Substitutions in a nanobody designed against molybdopterin synthase catalytic subunit

Target, molybdopterin synthase catalytic subunit: MANFLSITREPLDVAAITNSIFHEDCGAVSLFVGTTRKSFDGKMVHSLEYEAYETMALKELKKICDSVRSNWKDVVNIAIHHRLGLVAPKEASVVIAISSPHREDAFKAVSYSIEHLKKSVPIWKKELYSDGDSSWKENKECQWMNMRQRQLYFPKNSDM

Starting nanobody: EVQLVESGGGLVQPGRSLTLSCAASGFTVSNAVMGWYRQAPGKQRELVAAIYRETTYYADSVKGRFTISRDNAKNSIYLQMNSLRPEDTALYYCARRLRLGERGSDTVWGQGTQVTVSS

All structures and binding outcomes here were computed rather than measured, so read them as predictions.

1. Arg99→Leu, in the nanobody's CDR3, was predicted to bind better than the starting design. Arginine had rested against target Lys119 and Ser120 and hydrogen-bonded to the Lys119 backbone, whereas leucine only grazed the stretch from Lys118 to Ile123. As the pose shifted, binder Thr55 gained a hydrogen bond to target Lys59, while binder Arg53 and Leu100 lost theirs to target Ser120 and Ile123, respectively. These contacts did not clearly explain the gain, though removing a positive charge beside target lysines may have helped. This variant became the current lead.

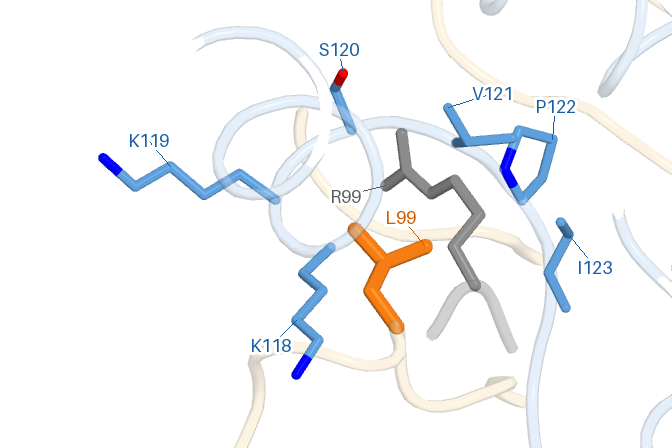
Arg99→Leu, with the old side chain in gray, the new one in orange and target residues Lys118 to Ile123 in blue. Throughout, dashed lines are the polar contacts of just the one model drawn; a bond that most other predictions lack is treated as absent in the text.

2. Leu100→Val, in CDR3, was expected to give a weaker binder than the current lead. Leucine had contacted target Tyr50, Lys118, Ile123, Trp124 and Lys125, but valine packed against only Tyr50 and Ile123. New hydrogen bonds from its backbone to target Ile123 and Lys125 apparently could not make up for the shorter hydrophobic reach. Leucine stayed.

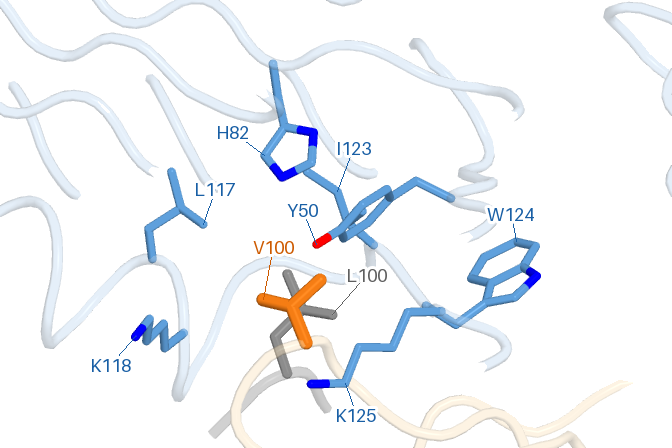
Leu100→Val among target residues including Tyr50, Ile123, Trp124 and Lys125.

3. With Leu99→Val, the nanobody was predicted to bind worse. Leucine had made only light contact along target Lys118 to Ile123, and the valine variant could not be placed reliably. Branching close to the backbone may have suited the loop poorly.

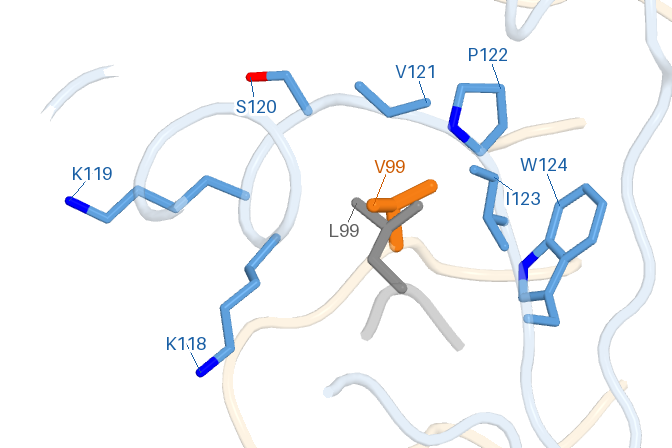
Leu99→Val beside target residues Lys118 to Trp124.

4. Leu99→Trp was expected to make a far weaker binder. No dependable pose emerged to compare with leucine's glancing contacts, but the bulky indole may have been hard to accommodate so near the target backbone. The current lead kept Leu99.

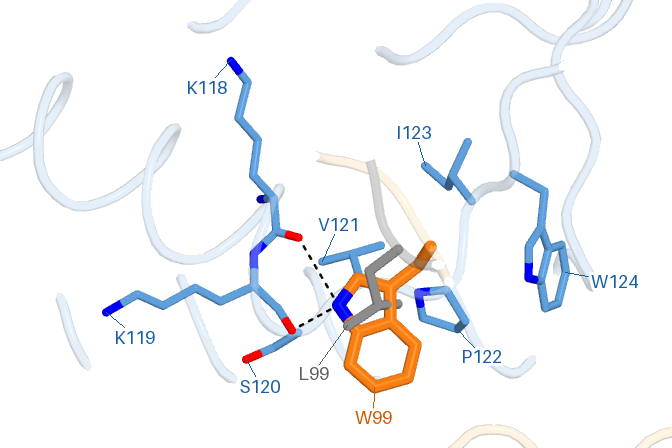
Leu99→Trp with the target segment from Lys118 to Trp124.

5. Ser105→Trp, further along CDR3, was predicted to bind far worse and was dropped. Serine had sat at the fringe of the interface, just brushing target Lys125, Lys126 and Glu127. The variant's placement was uncertain, so crowding by the large ring was only a possible explanation.

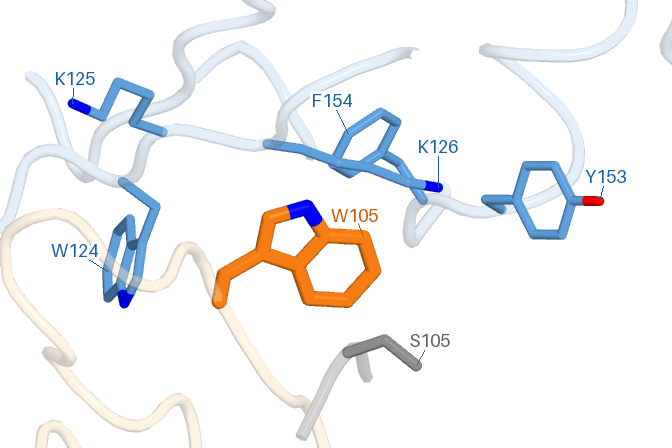
Ser105→Trp with target Trp124, Lys125, Lys126, Tyr153 and Phe154, the old binder overlaid on the new pose.

6. The CDR2 substitution Tyr52→Asn left a design expected to be a much weaker binder. Tyrosine had lain against target Met56, Glu60, Ser120 and Pro122 and hydrogen-bonded to the Ser120 backbone. The variant gave no trustworthy pose, but a short amide probably could not supply both the ring's broad surface and its reach. Tyrosine was retained.

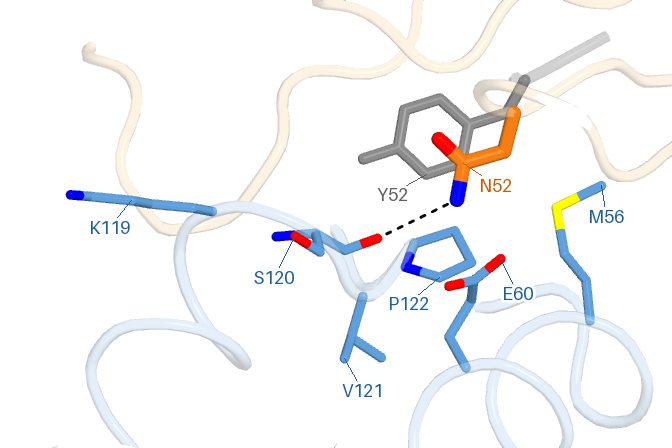
Tyr52→Asn with target Met56, Glu60 and Lys119 to Pro122.

7. Thr56→Ile, also in CDR2, was predicted to bind about as well as the current lead. Either side chain only skimmed target Met56, suggesting that extra hydrophobic surface had little to bury itself against. The shifted pose brought binder Thr55 against target Lys59 and binder Leu99 against target Ser120, without evident benefit. The substitution was not kept.

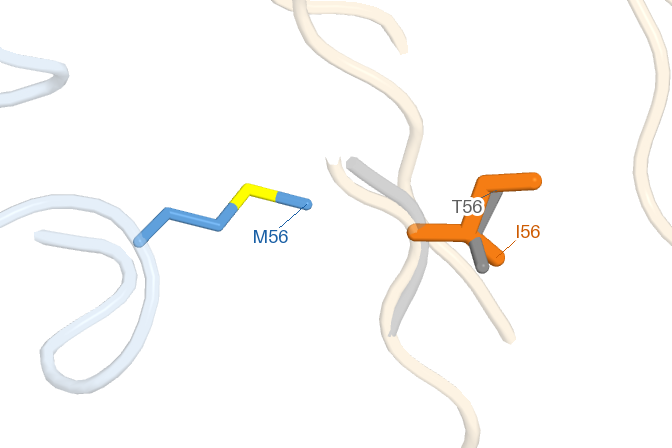
Thr56→Ile near target Met56, with the old binder superimposed on the new pose.

8. Arg53→His, in CDR2, was expected to yield a weaker binder. Arginine had formed a salt bridge with Glu60 on a target helix, despite lying near the positive charge of target Lys63. Histidine offered a hydrogen bond to Glu60 instead. Being shorter and mostly neutral, it was probably a poorer partner for the carboxylate, and arginine stayed.

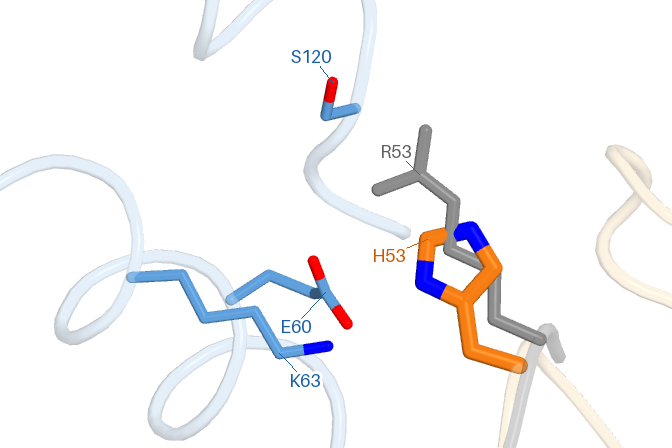
Arg53→His with target Glu60, Lys63 and Ser120.

9. The CDR1 variant Val33→Trp was predicted to bind worse and was set aside. Valine had fitted against target Tyr53 and Pro122. Tryptophan kept Tyr53 and reached target Met56 and Trp124, but gave up Pro122. Polar contacts appeared elsewhere, including a salt bridge from binder Arg97 to target Glu51, while binder Ala50 came away from target Tyr53 and binder Tyr52 from target Met56. The larger ring seemed to gain contacts at the expense of its neighbors' fit.

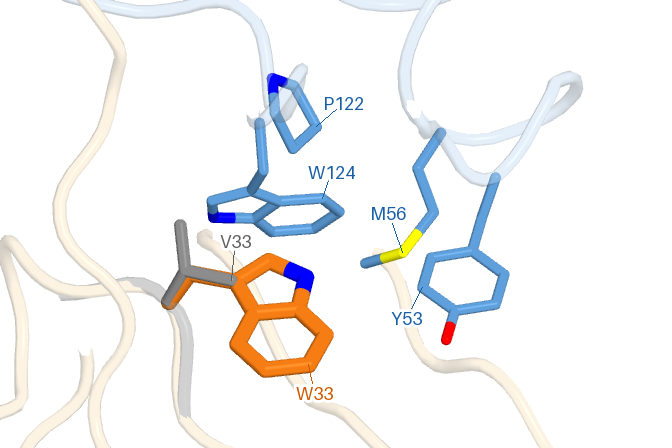
Val33→Trp with target Tyr53, Met56, Pro122 and Trp124, the old binder laid onto the new pose.

10. Arg53→Tyr was expected to be a weaker binder than the current lead. The salt bridge to target Glu60 disappeared, and the new ring found no lasting partner on the target. Losing the charge pair was the likely cost, and the variant was discarded.

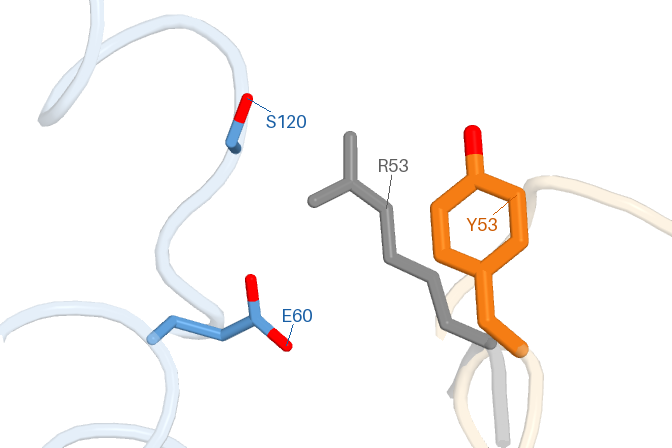
Arg53→Tyr in the binder, beside target Glu60 and Ser120.

11. With Thr107→Ser in CDR3, predicted binding was essentially unchanged. Both residues made only marginal contact with target Trp124, so threonine's methyl group probably contributed little. The current lead stayed as it was.

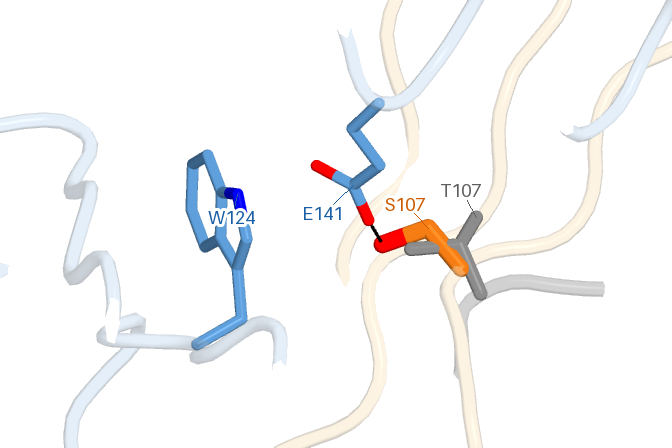
Thr107→Ser with target Trp124 and Glu141.

12. Arg97→Val, near the base of CDR3, was predicted to bind far worse and was not kept. Arginine had lain against target Trp124, while the valine variant could not be positioned with confidence. A short, branched side chain plausibly fell short of that indole ring.

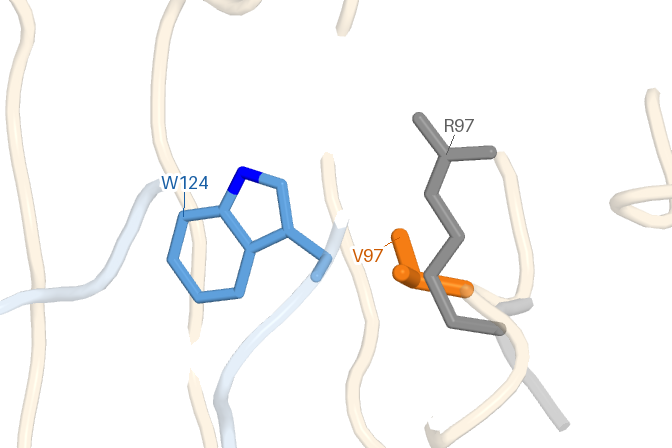
Arg97→Val and target Trp124, with the old binder overlaid on the new pose.

13. Arg53→Ser was expected to produce a weaker binder. Its pose was too uncertain to read contacts from, but serine could not reproduce the salt bridge to target Glu60. Together with the histidine and tyrosine results, this suggested a preference for a long, positive side chain, and binder Arg53 remained.

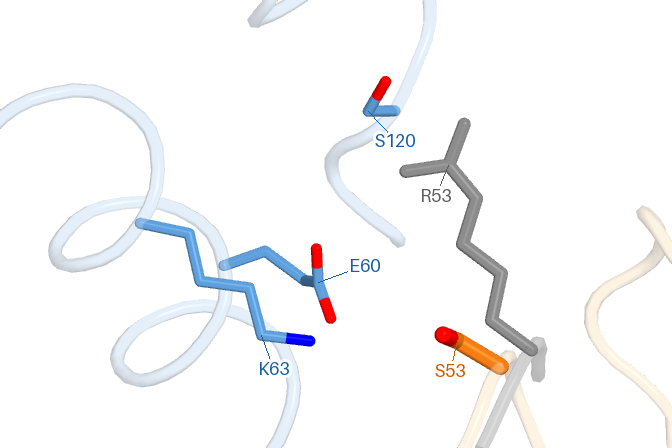
Arg53→Ser alongside target Glu60, Lys63 and Ser120.

14. With Tyr57→Ile in CDR2, the nanobody was predicted to bind better. Tyrosine had scarcely reached target Thr55 and Met56, whereas isoleucine, in a shifted pose, settled against target Tyr53 and Met56. A compact hydrophobic group apparently matched this aromatic and methionine surface more closely than the phenol had. Ile57 joined Leu99 in the current lead.

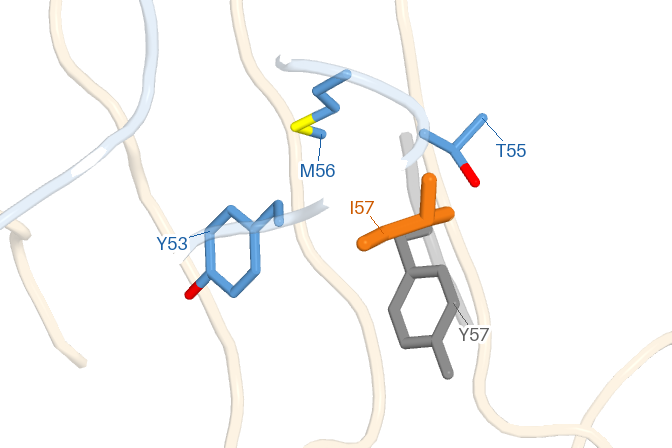
Tyr57→Ile with target Tyr53, Thr55 and Met56.

15. Arg97→His was expected to make a stronger binder. In the current lead, arginine had been in contact with both target Tyr53 and Trp124. Histidine preserved that packing and added a hydrogen bond to each. Its flat, polar ring probably suited aromatic neighbors that carry hydrogen-bonding groups of their own. His97 was carried forward with Ile57 and Leu99.

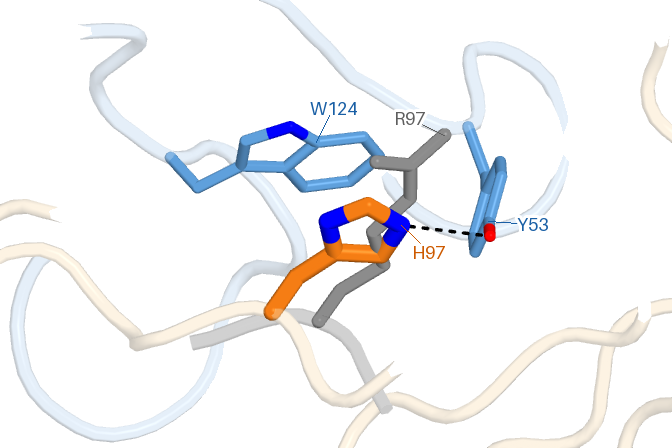
Arg97→His with target Tyr53 and Trp124.

16. Gly101→Asp, in CDR3, was predicted to bind about the same as the current lead. The main-chain hydrogen bond with target Lys118 survived, and aspartate added packing against target Lys118 and Lys119. No salt bridge to either lysine appeared, which may explain why the charge brought no clear gain. Glycine was kept.

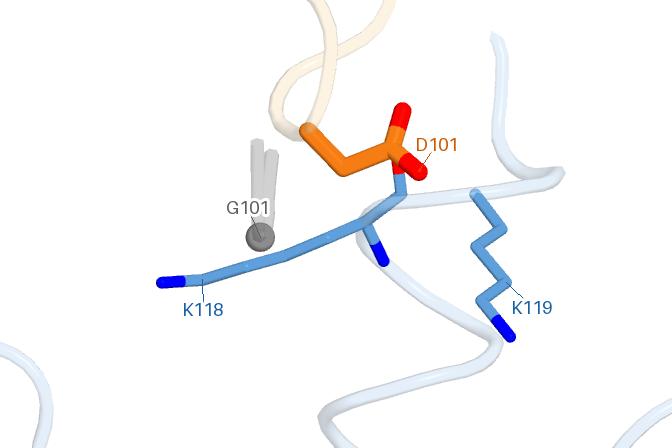
Gly101→Asp next to target Lys118 and Lys119.

17. His97→Glu was expected to give a far weaker binder. Glutamate still packed against and hydrogen-bonded to target Trp124, but lost both interactions with target Tyr53. That loss, perhaps compounded by the cost of shielding a carboxylate from water, could account for the drop. Histidine stayed.

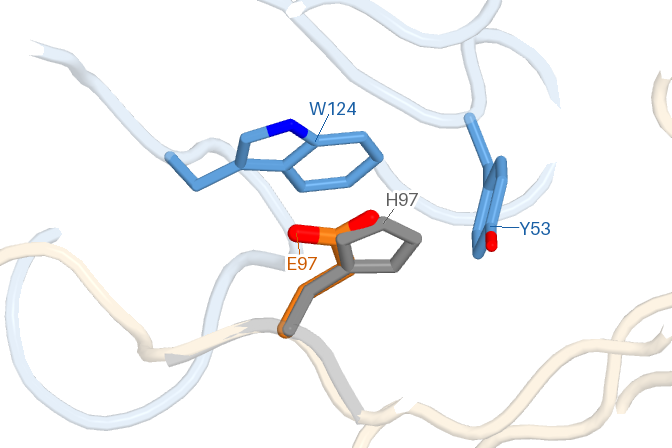
His97→Glu with target Tyr53 and Trp124, the old binder superimposed on the new pose.

The best design overall carried Tyr57→Ile + Arg97→His + Arg99→Leu. It was predicted to bind far better than the starting nanobody, with moderate confidence in its modeled interface.

Final nanobody: EVQLVESGGGLVQPGRSLTLSCAASGFTVSNAVMGWYRQAPGKQRELVAAIYRETTIYADSVKGRFTISRDNAKNSIYLQMNSLRPEDTALYYCARHLLLGERGSDTVWGQGTQVTVSS

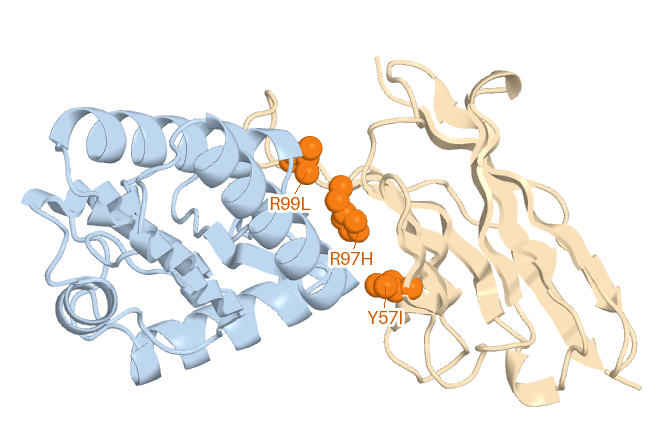
The whole final complex, with the target in pale blue, the binder in pale orange and the side chains that differ from the start as orange spheres.

For this target, the predictions favored a binder that fitted closely around target Tyr53, Met56 and the stretch from Lys118 to Lys125. In the binder's CDR3, that meant a small polar ring at 97 engaging both target Tyr53 and Trp124, leucine rather than arginine, valine or tryptophan at 99, and leucine's hydrophobic reach at 100. In CDR2, it meant a hydrogen-bonding aromatic at 52, a long positive side chain at 53 for target Glu60, and a compact hydrophobic one at 57. Binder Val33 and the framework residues Tyr37, Leu47 and Ala50 completed the contacts around target Tyr53, though the framework was never varied.

The predictions argued against tryptophan at binder positions 33, 99 and 105, against shortening Tyr52 or Leu100, against neutralizing Arg53, and against valine or glutamate at 97. The substitutions tried at binder positions 56, 101 and 107 were tolerated but offered no expected advantage.